Q: What is the target, and where does the binder sit?

A: It is a NUDIX domain-containing protein from Brevibacteriaceae. The site combines aromatic side chains on strands and loops, charged residues including several arginines, and a proline-rich stretch toward the N-terminus. All structures and outcomes here are computed predictions, with no experiment behind them.

Q: This is the target sequence: MCVSDDPAPDGPAPDDRAHGAHRAGAGRPARPSAEELKKRRRPGDGWIETPQGKFWGLYGAAGLLLHDPERGVLLQHRVEWSAHGGTWGIPGGAKDPDETAEQGALRESREEAGVPAAEADIDILDTHVVDKDGWSYTTVIARTRGRLEESISDAESLELAWVPLDRVEDYELHPGFAAAWPALRAVLERG

And this is the starting design, a helical minibinder of 63 residues: MLLTLKEFLEKFPEFDPKEILEMLLEEGGTTNPYDDFMVSKYVMREVREMWREYNEEWERENR

This is the structural model for those sequences.
Amino acid sequence: MCVSDDPAPDGPAPDDRAHGAHRAGAGRPARPSAEELKKRRRPGDGWIETPQGKFWGLYGAAGLLLHDPERGVLLQHRVEWSAHGGTWGIPGGAKDPDETAEQGALRESREEAGVPAAEADIDILDTHVVDKDGWSYTTVIARTRGRLEESISDAESLELAWVPLDRVEDYELHPGFAAAWPALRAVLERG
Amino acid sequence: MLLTLKEFLEKFPEFDPKEILEMLLEEGGTTNPYDDFMVSKYVMREVREMWREYNEEWERENR
């Protein structure tokens, strides 16, 4: 590995306006304030208030349950520092405006887990919706058409595993995913 | 110097994802099984973006 402390002595810093959106200097990045984090949000990121409470996702949320018939379902390990540290679930996140659940689930899976699944690579079997009276979470249930190779070489804060259906309950599952799993499994097994 | 995400977080503990997650969950004022999953996804996206911005600035200044 290269030594990290090489200075850049070749005259003044270049005038690099091509990436004006990059405001951090070459040194230590500034800690983001709450206001700065709000400015970075996608349009769907935020708390929505419903009669049943506040939920994250102004337009709801979606996740992808991806099944490979030979390897099982793709589960993502949440790091111990999360609110439900050490549990396993599926990739997902808040939807953008005007996204379908399917579009959001695929986008989030690609962005977070590096799953290169496009609509041409999978068969969507069904969806499973948890509705909270103004907010919803949709699990998109899909099966690979062939053997997908995830490209998560840089997912050091995430752990991914293909888990056979009959071994999923051996894992410590995120409570929301665990609650849905019997219904999700039934879809995968009938089709 | 270009950093992996792990090296970035070790070098800059002020971007600790847990601290950011805790702040956002407190803002919501409730805990339910879906908040952890959704908010954690957002937090990791922001931390990765800050990491990428660091590496891009490094490359620009050291070309």

Every mutation I ask about is in the binder. Would Lys18Glu compromise its hold on the target?

A: Yes, the predicted hold is far worse. Lys18, in the second helix, lies against target Trp81, and the mutant cannot be placed on the target with confidence. Lysine's long, positively tipped chain may suit an aromatic ring better than a carboxylate does, but there are no reliable new contacts to confirm that. Lys18 stays.

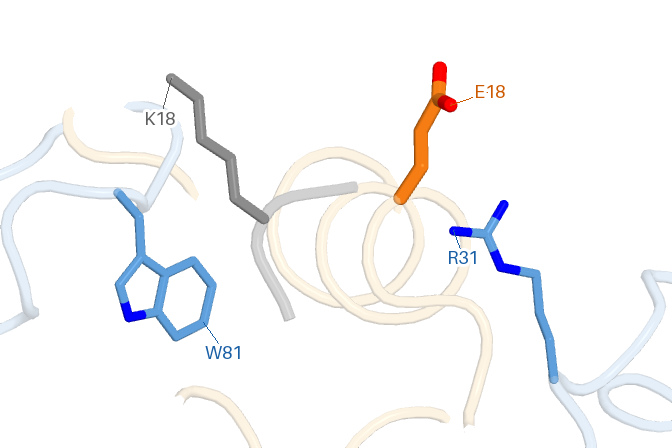
Lys18Glu laid onto the earlier pose, with the old side chain in gray, the new one in orange, and target Arg31 and Trp81 in blue. In every panel, a dashed line is a polar contact in that particular model; the text goes by what most predictions agree on, which may be fewer bonds.

Q: Does Asp35Ala disrupt the association?

A: No, it is predicted to promote it greatly. Both side chains, early in the third helix, touch target Trp47. With alanine, binder Asn32 gains a hydrogen bond to the backbone of target Lys54, and binder Tyr34 trades target Tyr137 for Phe55 and Lys132. A methyl group probably settles against tryptophan more easily than a charge that must shed water. Ala35 is carried forward.

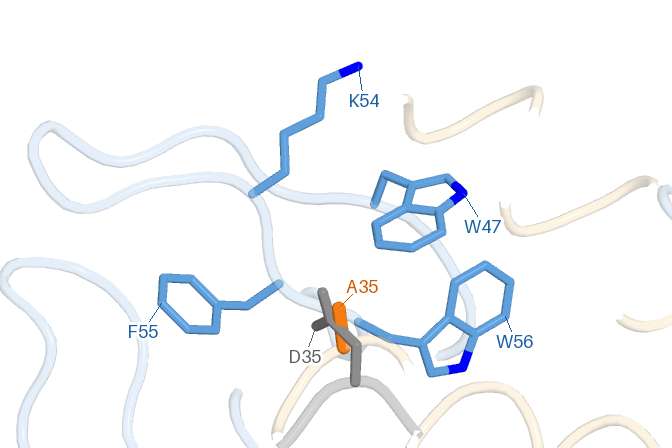
Asp35Ala with target Trp47, Lys54, Phe55 and Trp56.

Q: How would you rate Phe15Leu: helps, hurts or neutral?

A: Neutral, in the prediction. Leucine at this loop position keeps contact with target Pro29 and Ala30 but no longer reaches Pro32. The aromatic ring seems dispensable, though the best design so far is unchanged.

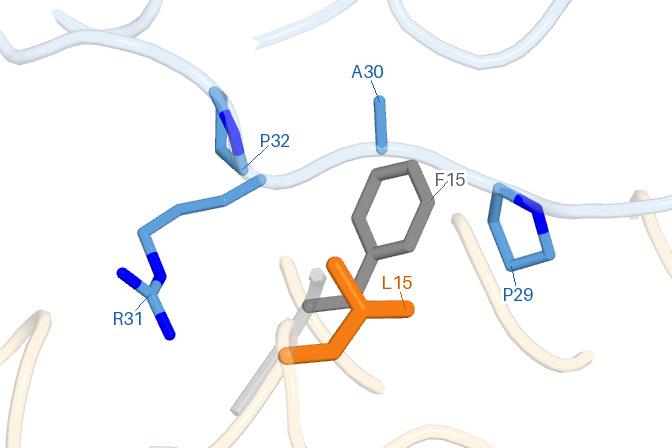
Phe15Leu beside the target stretch from Pro29 to Pro32.

Q: Is binding up, down or flat after Glu53Arg?

A: Predicted binding is down. Glu53, on the third helix, forms a salt bridge with target Arg40. Arginine puts a positive charge beside that same residue, and the binder shifts. Turning attraction into repulsion is the likely cost, so Glu53 stays.

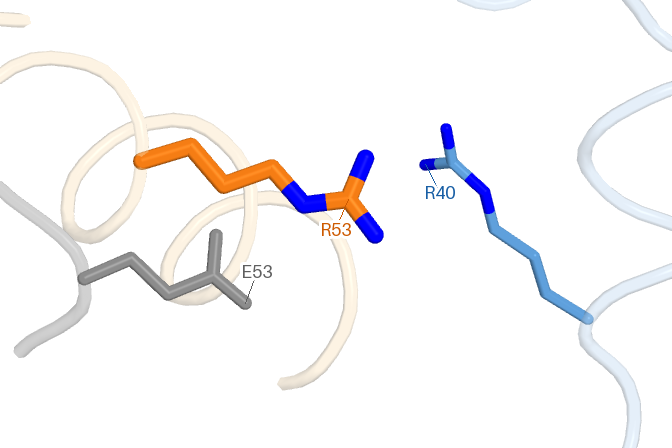
Glu53Arg with target Arg40.

Q: Could Glu14Asp together with Met44Gln weaken the interaction?

A: Unlikely; it is expected to stay similar. In the binder's loop, Glu14 pairs with target Arg28 and contacts Arg31, whereas the shorter aspartate finds no lasting partner. On the third helix, Gln44 keeps methionine's contact with target Trp81 and adds Val79. The binder also shifts, so losses and gains may cancel. Neither mutation is kept.

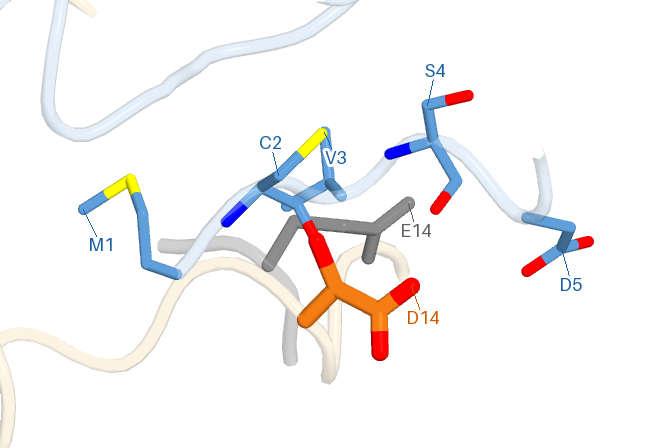
Glu14Asp, with the old binder laid onto the new pose and target Met1 to Asp5 drawn.

Q: What is expected of Phe15Asp with Glu61Leu, relative to the best design so far?

A: Binding is expected to be severely impaired, and no dependable bound arrangement emerges. Phe15 rests on target Pro29, Ala30 and Pro32, while Glu61, late in the third helix, only grazes target Gly25. A charge on that nonpolar patch is a plausible cause, but the two mutations cannot be separated. Both are dropped.

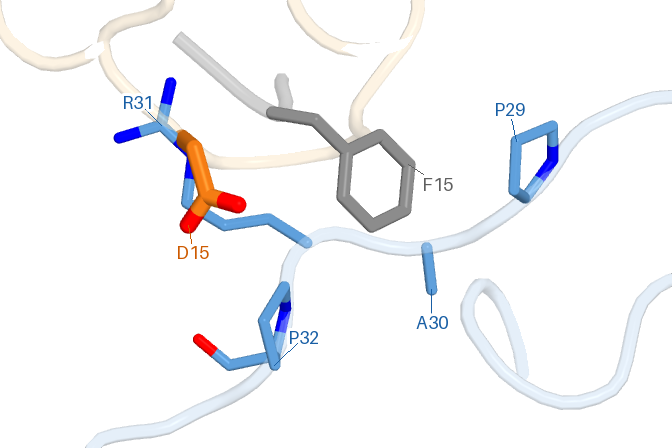
Phe15Asp laid onto the earlier pose, beside target Pro29 to Pro32.

Q: Would Glu46Asp loosen the binder's hold?

A: Unlikely; the modelled hold is about the same. Glu46, on the third helix, makes a salt bridge with target Arg40 but also sits near the negative charge of target Asp45. Aspartate simply leans on Arg40, giving up both an attraction and a repulsion, which may balance. It is not adopted.

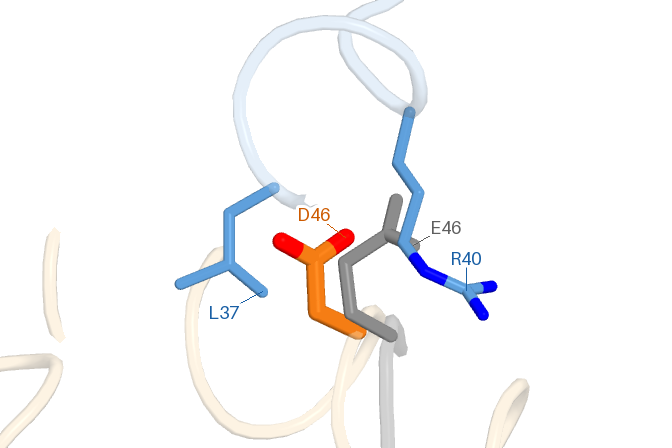
Glu46Asp with target Leu37 and Arg40.

Q: Do Phe15Val and Glu46Val together disrupt the association?

A: No, the computed association improves. Val15 retains only target Pro29 among phenylalanine's partners. Val46 replaces glutamate's charge interactions with packing against target Leu37 and Arg40, and binder Ile20 also reaches that leucine. A more nonpolar contact there could explain the gain, though neither mutation can take the credit alone. Both are carried forward.

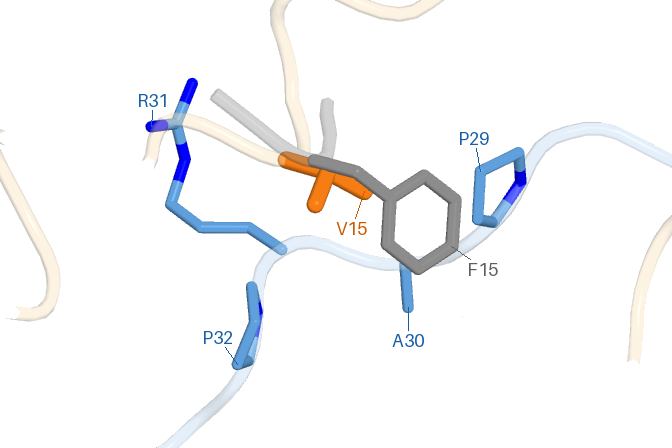
Phe15Val with target Pro29, Ala30, Arg31 and Pro32.

Q: Does Phe37Asp help, hurt or make no difference?

A: It is predicted to help. Phe37, on the third helix, lies against target Arg78 and His174. Aspartate keeps the histidine contact and forms a salt bridge with the arginine. This spot apparently prefers a complementary charge to a large hydrophobic ring. Asp37 joins the best design so far.

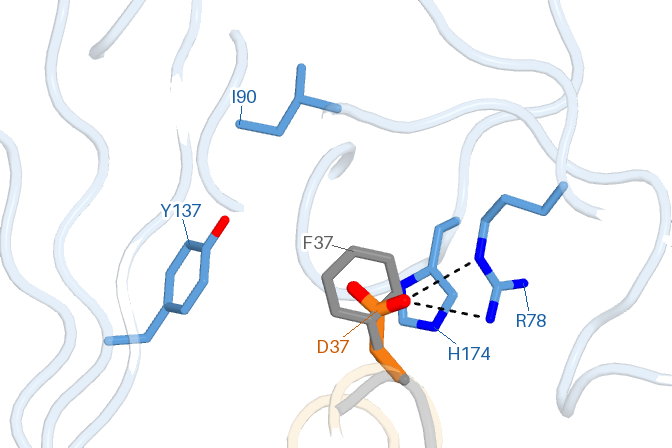
Phe37Asp among target Arg78, Ile90, Tyr137 and His174.

Q: Up, down or flat after Val46Ser?

A: Down, by prediction. Valine touches target Leu37 and Arg40, while the smaller, polar serine loses the leucine and only brushes the arginine. This single change suggests that valine's nonpolar bulk contributes, so Val46 stays.

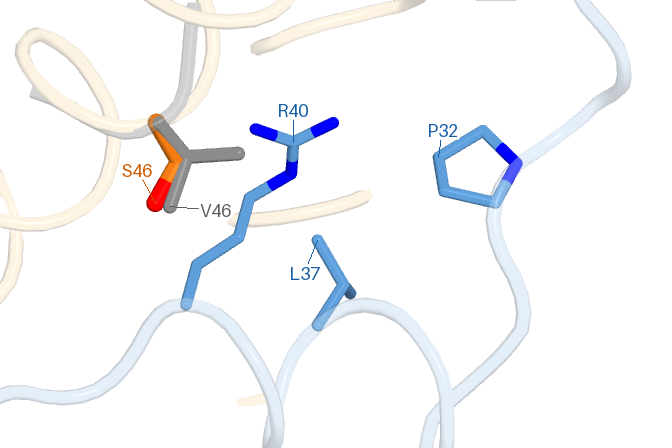
Val46Ser with target Pro32, Leu37 and Arg40.

Q: Could Leu5Phe weaken the interaction?

A: Probably not; its modelled strength is similar. Leu5, in the first helix, touches target Glu156, and phenylalanine touches neighboring Ser157 instead. Neither polar partner seems to offer much to a larger hydrophobic group. Leu5 remains.

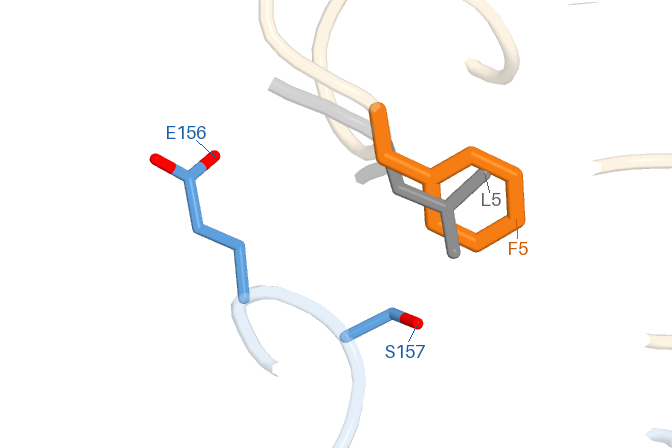
Leu5Phe with target Glu156 and Ser157.

Q: How should Leu21Tyr with Arg45Lys compare with the best design so far?

A: Binding is expected to improve. On the second helix, Leu21 touches target Ser82 and Ala83; tyrosine lies against Trp81 and Ser82 and hydrogen-bonds to the Ala83 backbone. On the third helix, Lys45 loses arginine's salt bridge to target Asp45 and its hydrogen bond to the backbone of target Arg40, and sits near the target's positive Arg42 and Arg107. The contacts make tyrosine look the likelier contributor, but neither mutation is tested alone. Both are kept.

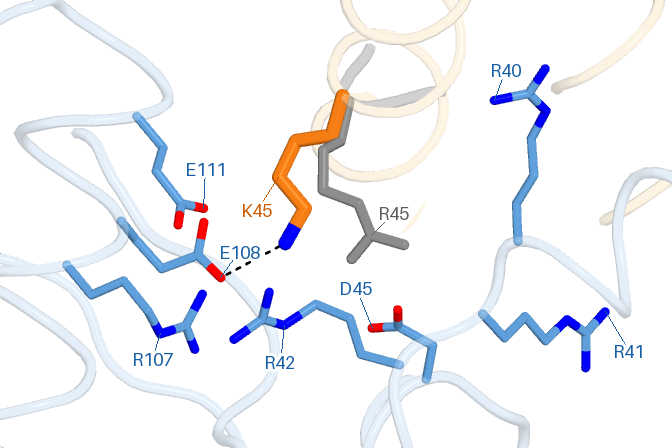
Arg45Lys amid target residues including Arg40, Arg42, Asp45 and Arg107.

Q: Would Pro17Ile with Asp36Leu compromise the hold?

A: Yes, the predicted hold weakens. Position 17, in the second helix, touches target Trp81 either way. Asp36, in the third, forms a salt bridge with target Arg78 and hydrogen bonds with target His174 and the backbone of Ala83 and His84. Leucine merely touches Ala83. Losing that polar network plausibly explains the decline, though replacing proline may also matter. Neither is kept.

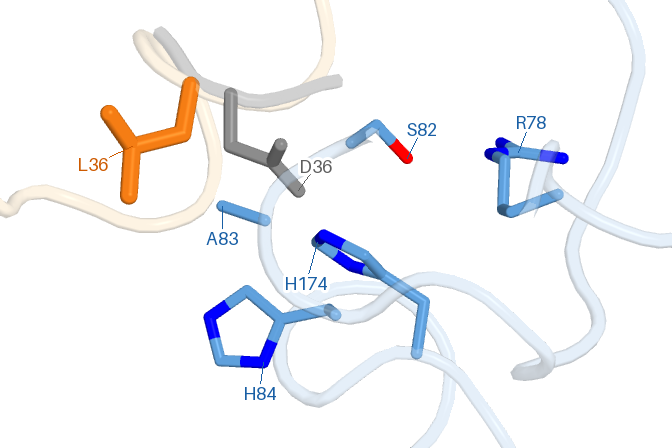
Asp36Leu with target Arg78, Ser82, Ala83, His84 and His174.

Q: Does Met38Tyr with Arg48Lys disrupt the association?

A: Yes, the computed association is poorer. Both sit on the third helix. Met38 nestles among target Trp56, Ala61, Gly93 and Tyr137, and tyrosine adds Gly92 and Trp135. Lys48 hydrogen-bonds to the backbone of target Glu112, a residue arginine hardly reaches. However, binder Thr30 and Asn32 lose contact with target Lys54, and Asn32 also leaves target Phe55. The rigid ring may be accommodated at that loop's expense, though the pairing leaves this uncertain. Both are dropped.

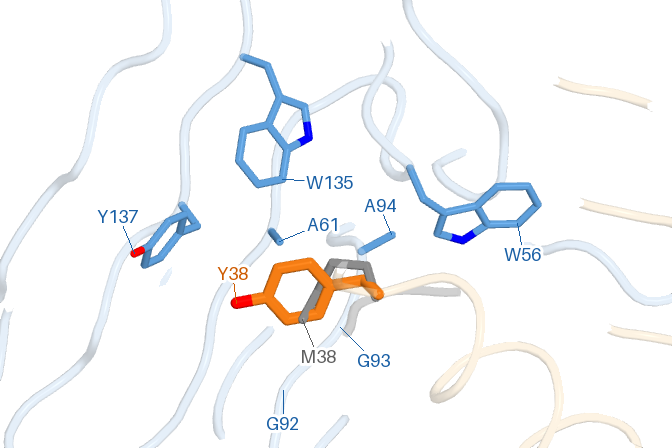
Met38Tyr among target residues including Trp56, Ala61, Gly93, Trp135 and Tyr137.

Q: How does Glu57Leu rate: helpful, harmful or neutral?

A: Neutral, as modelled. Late in the third helix, glutamate skims target Ala26 and leucine rests on it more fully. That small peripheral contact seems to add little, and Glu57 stays.

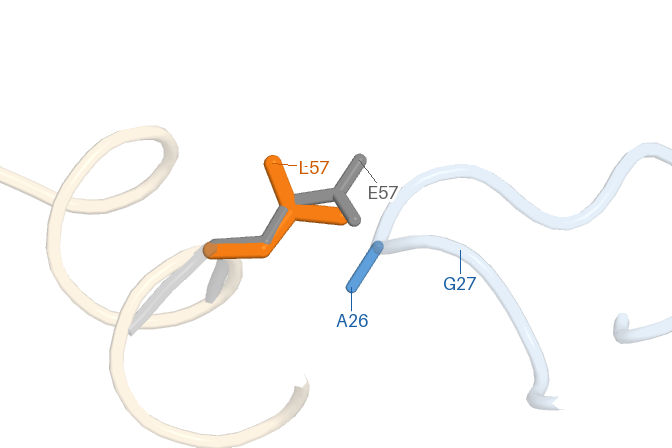
Glu57Leu with target Ala26 and Gly27.

Q: Is binding up, down or flat after Ala35Leu with Glu61Asp?

A: Predicted binding goes down. Leu35 meets target Phe55 in place of Trp47, and binder Thr30 loses target Trp47 and Lys54. Position 61 touches target Arg23 with either side chain. Leucine may be too bulky for alanine's place, although its effect is not isolated. Neither is kept.

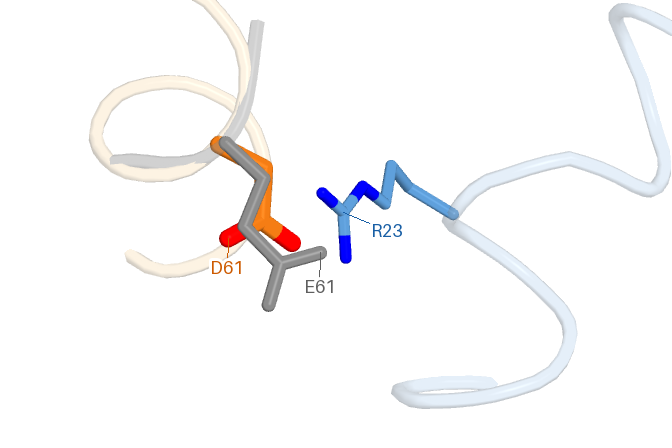
Glu61Asp with target Arg23.

Q: Which design is best overall?

A: The one carrying Phe15Val, Leu21Tyr, Asp35Ala, Phe37Asp, Arg45Lys and Glu46Val. It is predicted to bind far better than the start, with a confidently modelled interface. Its sequence is: MLLTLKEFLEKFPEVDPKEIYEMLLEEGGTTNPYADDMVSKYVMKVVREMWREYNEEWERENR

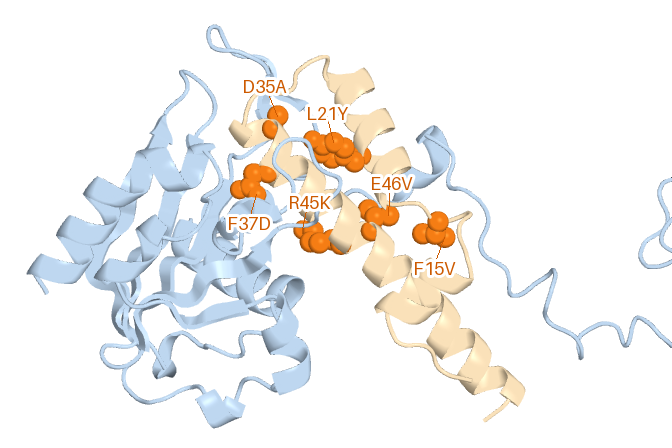
The whole final complex, with the target in pale blue, the binder in pale orange and side chains that differ from the start as orange spheres.

Q: What does this target want from a binder?

A: The predictions favor an interface centered on the binder's third helix. They prefer a small, uncharged side chain at 35 against target Trp47, and aspartates at 36 and 37 facing target Arg78 and His174. Flexible methionine suits 38, valine does better than serine at 46, and glutamate at 53 complements target Arg40.

On the second helix, they favor Lys18 and, on the evidence of a double mutant, Tyr21 around target Trp81. Loop position 15 accepts nonpolar side chains of several sizes, while extra hydrophobic surface at 5 or 57 makes little difference.

They argue against reversing the charge at 18 or 53. Less certainly, because these come from paired mutations, they also discourage aspartate at 15, leucine at 35 or 36, and tyrosine at 38.